User: Which surface does this nanobody cover on its target, a TIGR03083 family protein from Pseudonocardiaceae?

Target: MAGGERVPHRVAYRQVRANVGRLLHDRPDAAGYPVPACPGWTVRDLVAHLAEVSSAVICGWEGRPDSARLSGEGLGVEVLLAEWNAMAERADRLLSEADPRQGGIAVMDAFTHELDLRYALRVPPPAEHPAYPGALDTLVQGLSRSLTAHGLPALGLEAEGDQWVAGAGEPGATVRADRLDLCRSLAGRRTPEQIGALSWDTDPTRWLPAFTWGPFRPPVEPLAEPLAEPLSTARQDAGPTSAPRHRSGR

Starting nanobody: QLQLVETGGGLVKPGGSLRLSCVVSGFNLSYYEMAWVRQAPGKELEWVSSISDLLETTYYEDSVKGRFTISTDNAKNTLYLQMSSLKPEDTAVYYCARVSLGGGSGGRRYAHWGQGTQVTVSS

Predicted complex (target, then binder):
């Protein structure tokens, strides 16, 4: 039984849109913040990207030819969010009608960028999110193509009761991680050293090059992402003098 | 610094083929809709083809459908336009451009483009 309930793509995408809007509500100061996971982007650029994908690409699935598009340069974050929201009903319909692969890519892109935004704002990633199962399904499909291109055997991946096999044939290895670490590793947000430090059943070294694929290029230095809010007992159990967890600040 | 550099143009006879390349630096082309646009002598800029590599979506202007193919090589951060069955009407300077969502009035919005590469289709 796979963990995590698969929801329709429109539901997952809607949750991302709502979360991004909430995170940026009354935050005009944040528009110029850099997005470390997307070098060269500010928060404004990230929001412009999300709005552009919705208007130019998702809405373009109706077969309309590409036409002149308004540039996101010079628009404030509030305007970009309003444009993104104004397309919500059309995007929801098209995501419901889309080929499951294209819908999955749209959800994965949006969710990955919600996580990037949370990092840029120093807000913890969500403990639960309806996009996790579908985003991971999509990311594993990308890894599958990369494994084939590198001539590597299939790779088993496991997170919180879910299992995947990337590539073809019998798995030559299996890696385990929580959903966040797996999602960030597959989406070019972890260094090769961090990916190799996940729970592998064999030496991971030969597999690491396959994690560069599509738009995803593992960073040279770790991204310092805030930890998810732990269950309350971790600090209480450890007491104030116990060794802290070493996830943040890398 | 953002840079888009087109190459691969030249003189070719009608019915011939060319492949244009656009090497991109300073940004990850997979996150943007990328376009080929062209300008024939004395004419306005004309959109030719677009690609969203991430979302696996391509678009073509009607007169080039079936003759031109847009593609990317993400490892090289490079955009391509394979042109076949070239016609004298395809003679133009071809530009690689990044499509942007933006405000303001009128016209097409291409935030960045290169210097262009000349394609001449002549007997």

Model: It covers a largely helical face and the adjoining loops. CDR1 lies against target Trp41, His49 and Pro215, CDR2 meets a hydrophobic patch around target Val57 and Ile105, and CDR3 reaches target Glu52 and the loop from Arg69 to Glu73. Numbering is sequential along each chain. All structures and binding effects here are computed, not measured.

User: What does p.Glu33Asp + p.Val99Tyr + p.Gly103Val do to the binder?

Model: Predicted affinity falls. Originally, CDR1 Glu33 grazes target Ala56, CDR3 Val99 grazes target Glu52, and CDR3 Gly103 has no steady partner. The added bulk may disturb CDR3, but the candidate cannot be placed reliably, and no single mutation can be blamed.

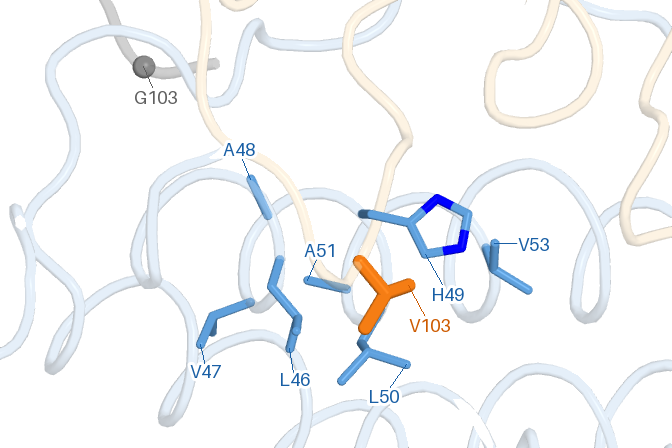
Binder p.Gly103Val is overlaid on the earlier pose near target Ala48 and His49, with the old residue gray, the new orange and the target blue. Each close-up shows one of several predicted models, with close polar atoms joined by dashes; the text counts only contacts that most of the models share.

User: And p.Glu33Ala + p.Leu101Pro + p.Gly103Leu?

Model: This candidate is less likely to bind, by the model. In the starting design, CDR3 Leu101 rests against target Ala51 and Glu52. The mutations remove a CDR1 charge and restrict the CDR3 backbone together, and no dependable pose shows which matters.

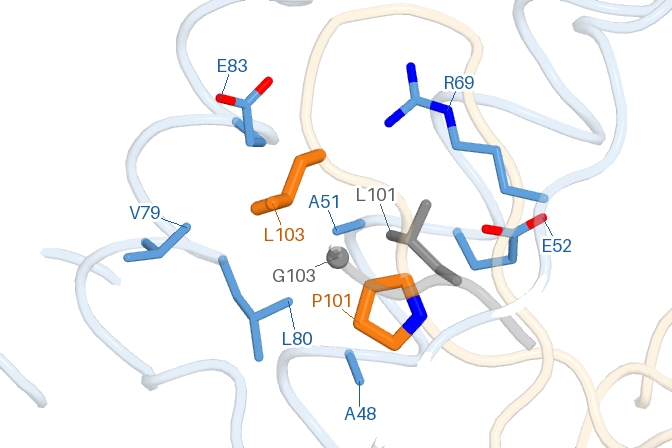
Binder p.Leu101Pro + p.Gly103Leu appears with target Ala51, Glu52 and Glu83.

User: What about p.Thr57Phe in CDR2?

Model: It is predicted to weaken binding. Binder Thr57 only brushes target Val57, Trp61 and Gln102. An aromatic ring may need more room than this edge offers, though the new contacts are uncertain.

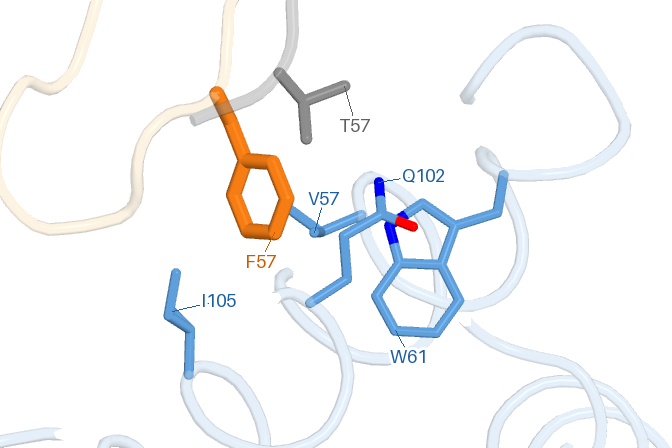
Binder p.Thr57Phe is shown with target Val57, Trp61 and Gln102.

User: How does p.Leu55Arg + p.Leu101Phe fare?

Model: The modelled interface deteriorates. CDR2 Leu55 normally sits among target Val53, Val57, Ile105 and Ala106, a nonpolar setting where burying arginine's charge would probably be costly. The larger ring at binder position 101 could also contribute, and the candidate has no trustworthy placement.

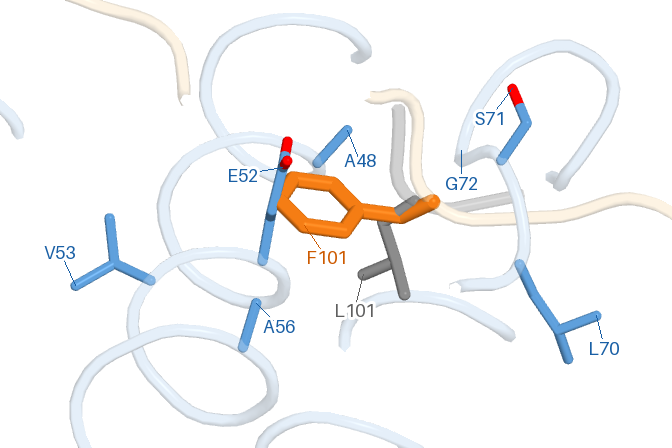
Binder p.Leu101Phe is laid onto the earlier pose near target Glu52 and Leu70.

User: What happens with p.Leu54Tyr?

Model: Predicted affinity drops. CDR2 Leu54 fits between target Ile105, Asp109 and Pro215. Tyrosine's position is unresolved, but its longer, rigid, polar-tipped side chain may fit that space poorly.

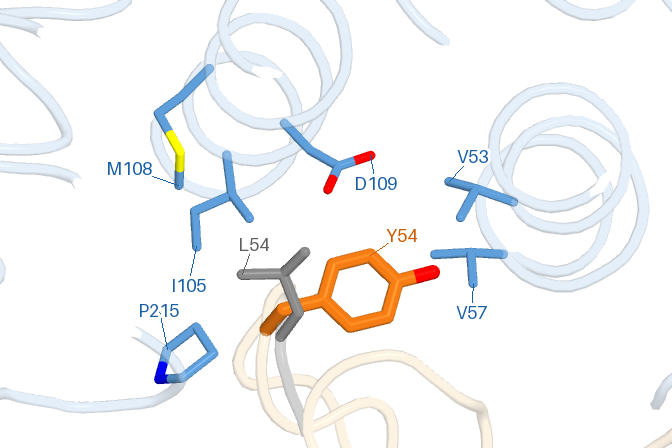
Binder p.Leu54Tyr is drawn among target Ile105, Asp109 and Pro215.

User: And a smaller residue there, p.Leu54Val?

Model: Binding is again less likely, by the model. Valine stays hydrophobic but is shorter and branches nearer the backbone, so it may not reach leucine's partners. With no reliable pose, I can only infer that shape matters here as well as hydrophobicity.

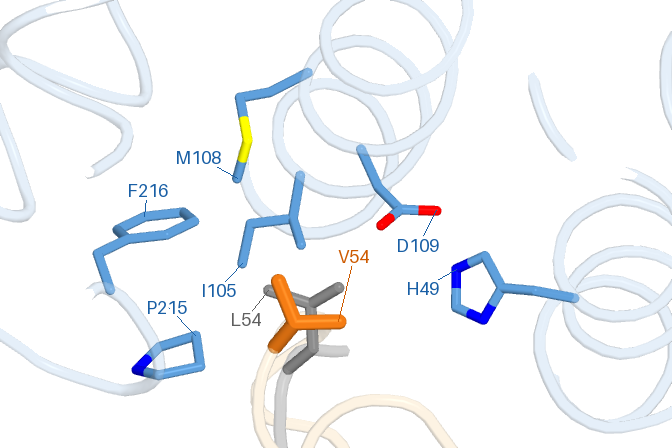
Binder p.Leu54Val appears with target Ile105, Met108 and Pro215.

User: What does p.Leu101Tyr do?

Model: It is expected to weaken binding. Leucine's contacts with target Ala51 and Glu52 give way to an uncertain arrangement. This mutation stands alone, so it suggests that a large aromatic suits this CDR3 position less well than leucine.

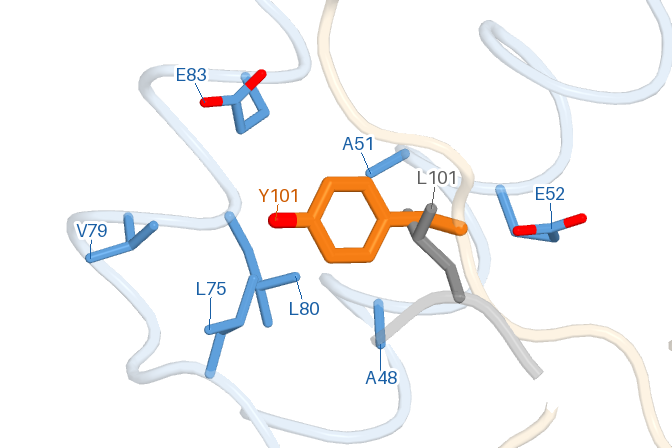
Binder p.Leu101Tyr is shown with target Ala51, Glu52 and Leu75.

User: How about p.Leu101Pro + p.Gly103Leu, leaving binder Glu33 alone?

Model: Computed affinity falls. No convincing pose shows what replaces the original leucine's contacts with target Ala51 and Glu52. The pair is therefore unfavorable even with the CDR1 charge intact, although its two members remain unseparated.

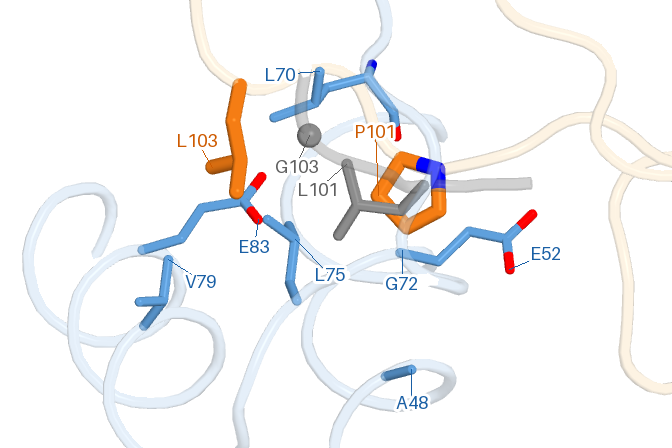
Binder p.Leu101Pro + p.Gly103Leu is drawn with target Glu52, Leu75 and Glu83.

User: And p.Asn28Ile + p.Ser50His?

Model: The modelled interface deteriorates. CDR1 Asn28 hydrogen-bonds to the backbone of target Pro215, which isoleucine's side chain cannot do. CDR2 Ser50 has no steady target contact, but histidine adds bulk there. Either could matter, and the resulting geometry is unclear.

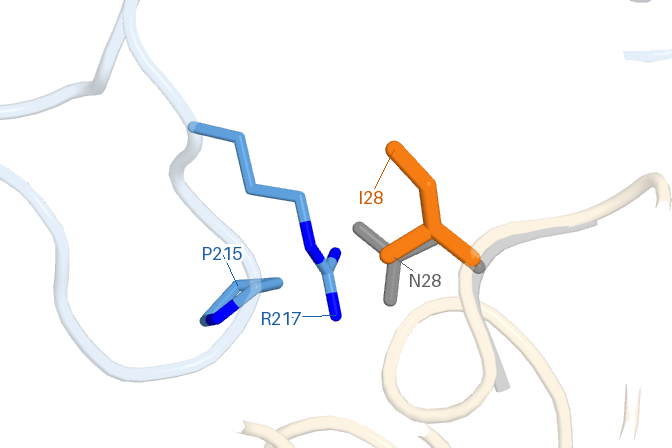
Binder p.Asn28Ile is superimposed on the earlier pose beside target Pro215 and Arg217.

User: What does p.Leu54Phe + p.Ser100Thr do?

Model: The pair is predicted to weaken binding. Phenylalanine puts a rigid ring where binder Leu54 nestles against target Ile105, Asp109 and Pro215, while threonine adds a branch where CDR3 Ser100 only brushes target Glu52 and Ser71. A preference for leucine's shape would agree with the tyrosine and valine results, but the new contacts are uncertain and the threonine could also contribute.

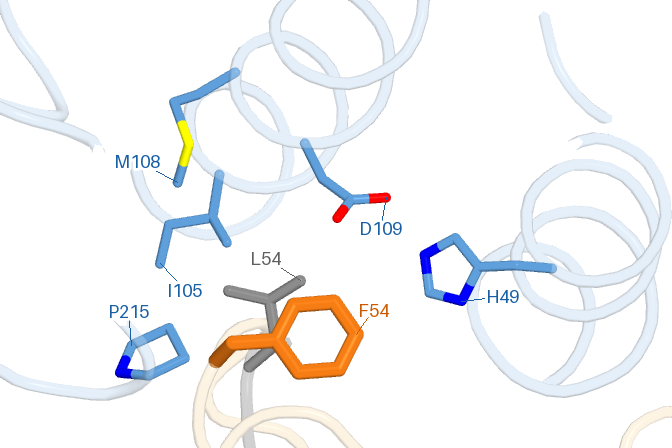
Binder p.Leu54Phe is shown with target Ile105, Asp109 and Pro215.

User: What about p.Ser30Gly + p.Leu101Pro?

Model: Predicted affinity rises, making this the running best. CDR1 Ser30 leans on target Pro215, whereas glycine only skims it. Binder Pro101 keeps the contact with target Glu52 but not Ala51. The pose shifts, and binder Ser52 leaves target Val57. These losses do not explain the gain; altered backbone flexibility might. Proline at binder position 101 is evidently tolerated in this combination.

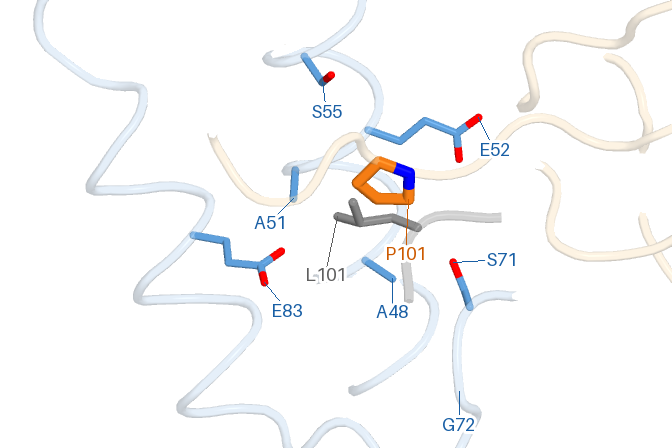
Binder p.Leu101Pro is drawn with target Ala51, Glu52 and Ser55.

User: What does p.Thr57Asp do on that background?

Model: Predicted affinity falls sharply. Binder Thr57 now just grazes target Gln102, and the aspartate candidate cannot be positioned with confidence. So slight a contact hardly explains the loss, though another negative charge beside binder Glu56 might unsettle CDR2.

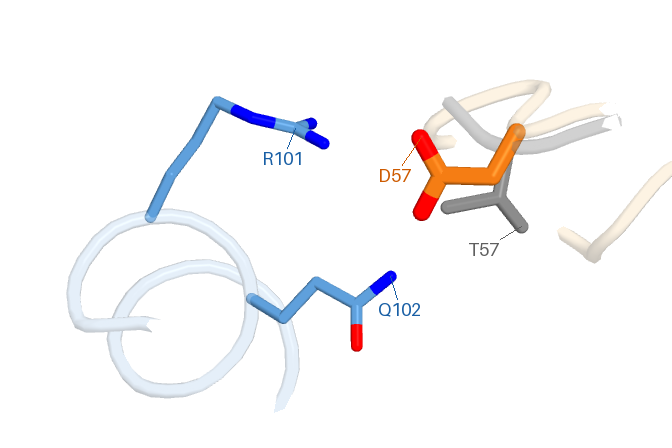
Binder p.Thr57Asp is overlaid on the earlier pose near target Arg101 and Gln102.

User: How does p.Glu33Leu + p.Pro101Leu + p.Gly103Pro fare?

Model: The modelled interface improves, and this becomes the running best. Binder Leu33 meets target Trp61, where glutamate had no steady partner. The restored binder Leu101 lies against target Glu52 and forms backbone hydrogen bonds to target Glu52 and Ser55. Binder Pro103, unlike glycine, settles against target Glu83 and Met87.

As the pose shifts, framework Trp47 reaches target Arg64, while binder Ser50 and Tyr110 hydrogen-bond to the backbones of target Gly63 and Ser71, respectively. Moving the proline may give CDR3 a better shape, but no mutation is isolated.

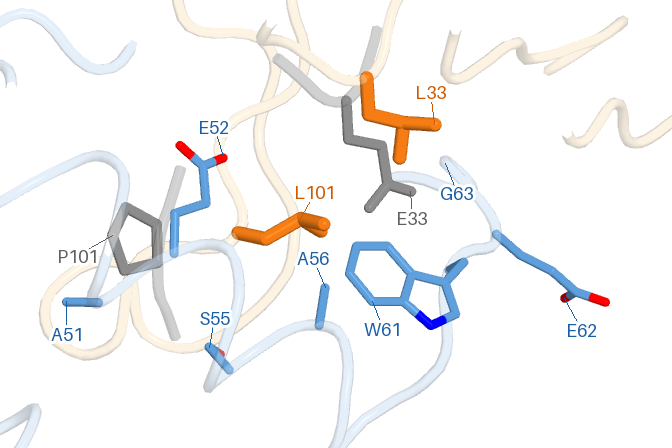
Binder p.Glu33Leu + p.Pro101Leu appears with target Glu52, Ser55 and Trp61.

User: And p.Leu33Glu, restoring the glutamate?

Model: It is predicted to strengthen binding and is carried forward. Binder position 33 trades its contact with target Trp61 for a light touch on Ala56. Binder Trp47 leaves target Gly63 and Pro65, and binder Ser50 loses its hydrogen bond. In return, binder Leu55 gains target Gln102, and binder Leu101 gains target Leu75 and Glu83. The benefit seems indirect, and the preceding gain apparently came from the CDR3 pair despite the leucine in CDR1.

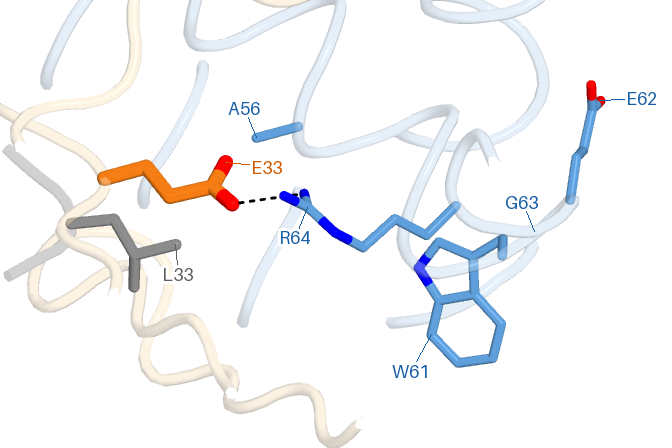
Binder p.Leu33Glu is shown with target Ala56, Trp61 and Gly63.

User: What happens with p.Tyr110Glu?

Model: The candidate is less likely to bind, by the model. CDR3 Tyr110 lies across target Ala68 and Arg69, while glutamate meets target Gly72 in a shifted pose. Framework Trp47 and Asn74 gain contacts, but binder Leu55 and Leu101 lose those they had just acquired. The tyrosine may help hold the orientation that seats both leucines.

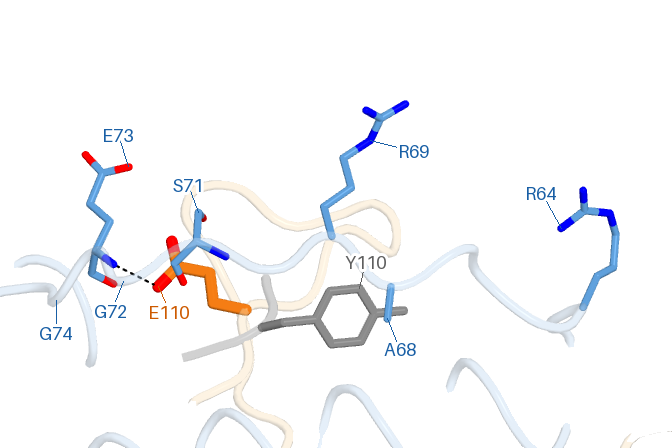
Binder p.Tyr110Glu is drawn with target Ala68, Arg69 and Gly72.

User: What about p.Leu55Lys + p.Tyr110Arg?

Model: It is predicted to weaken binding greatly. In the running best, binder Leu55 contacts target Ala56, Val57 and Gln102. Lysine would bring charge to that largely nonpolar patch, and arginine at binder position 110 might be repelled by target Arg69. Both are inferences, since no reliable complex emerges.

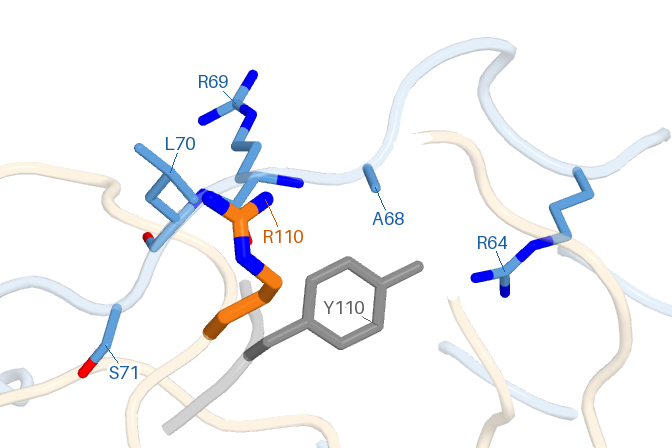
Binder p.Tyr110Arg is laid onto the earlier pose near target Arg64, Ala68 and Arg69.

User: And p.Glu33Ala + p.Tyr110Phe + p.Ala111Val?

Model: The modelled interface deteriorates severely. Binder Ala33 contacts target Trp61 instead of grazing Ala56, and binder Phe110 meets target Pro65 instead of Ala68 and Arg69. CDR3 position 111 swaps a faint contact with target Ser71 for one with Leu70. Binder Trp47 and Ser50 return to target Pro65 and Gly63, but binder Leu101 loses target Leu75 and Glu83, and binder Ser105 loses its backbone hydrogen bond to that glutamate. As with binder Leu33, contact around target Trp61 may come at CDR3's expense, though the three mutations cannot be separated.

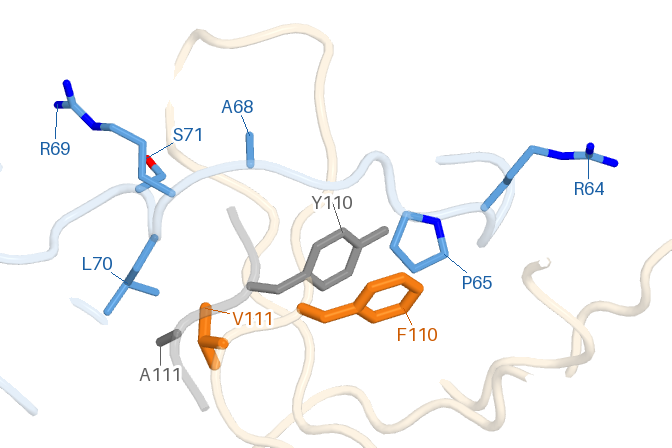
Binder p.Tyr110Phe + p.Ala111Val appears with target Pro65, Ala68 and Leu70.

User: Which design comes out best overall?

Model: The candidate produced by p.Leu33Glu: QLQLVETGGGLVKPGGSLRLSCVVSGFNLGYYEMAWVRQAPGKELEWVSSISDLLETTYYEDSVKGRFTISTDNAKNTLYLQMSSLKPEDTAVYYCARVSLGPGSGGRRYAHWGQGTQVTVSS

It differs from the start only by p.Ser30Gly + p.Gly103Pro, yet is far more likely to bind, by the model. Confidence in its predicted interface is moderate.

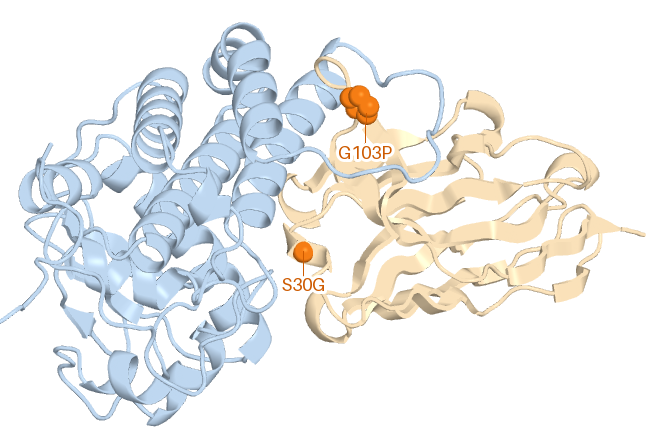
The whole complex shows the target in pale blue and the binder in pale orange, with p.Ser30Gly + p.Gly103Pro as orange spheres.

User: What does this target want from a binder?

Model: The predictions favor leucines at binder positions 54 and 55, against target Ile105 and Val57, with binder Glu56 forming salt bridges to target Arg101 and Arg145. In CDR1, Asn28 hydrogen-bonds to target Pro215, while binder Tyr31 and Tyr32 supply rings and hydrogen bonds around target Trp41 and His49. Those tyrosines and Glu56 are never varied, so their importance rests on contacts alone.

For CDR3, they favor Leu101 against target Leu75 and Glu83, Pro103 in combination with CDR1 Gly30, backbone hydrogen bonds to target Glu52, Ser55 and Glu83, and binder Tyr110 over target Ala68 and Arg69. Glutamate is preferred to leucine at binder position 33.

On the binder, they argue against tyrosine or valine at 54, phenylalanine or aspartate at 57, tyrosine at 101 and glutamate at 110. Positive charge at 55 also looks unfavorable, although it appears only alongside other mutations.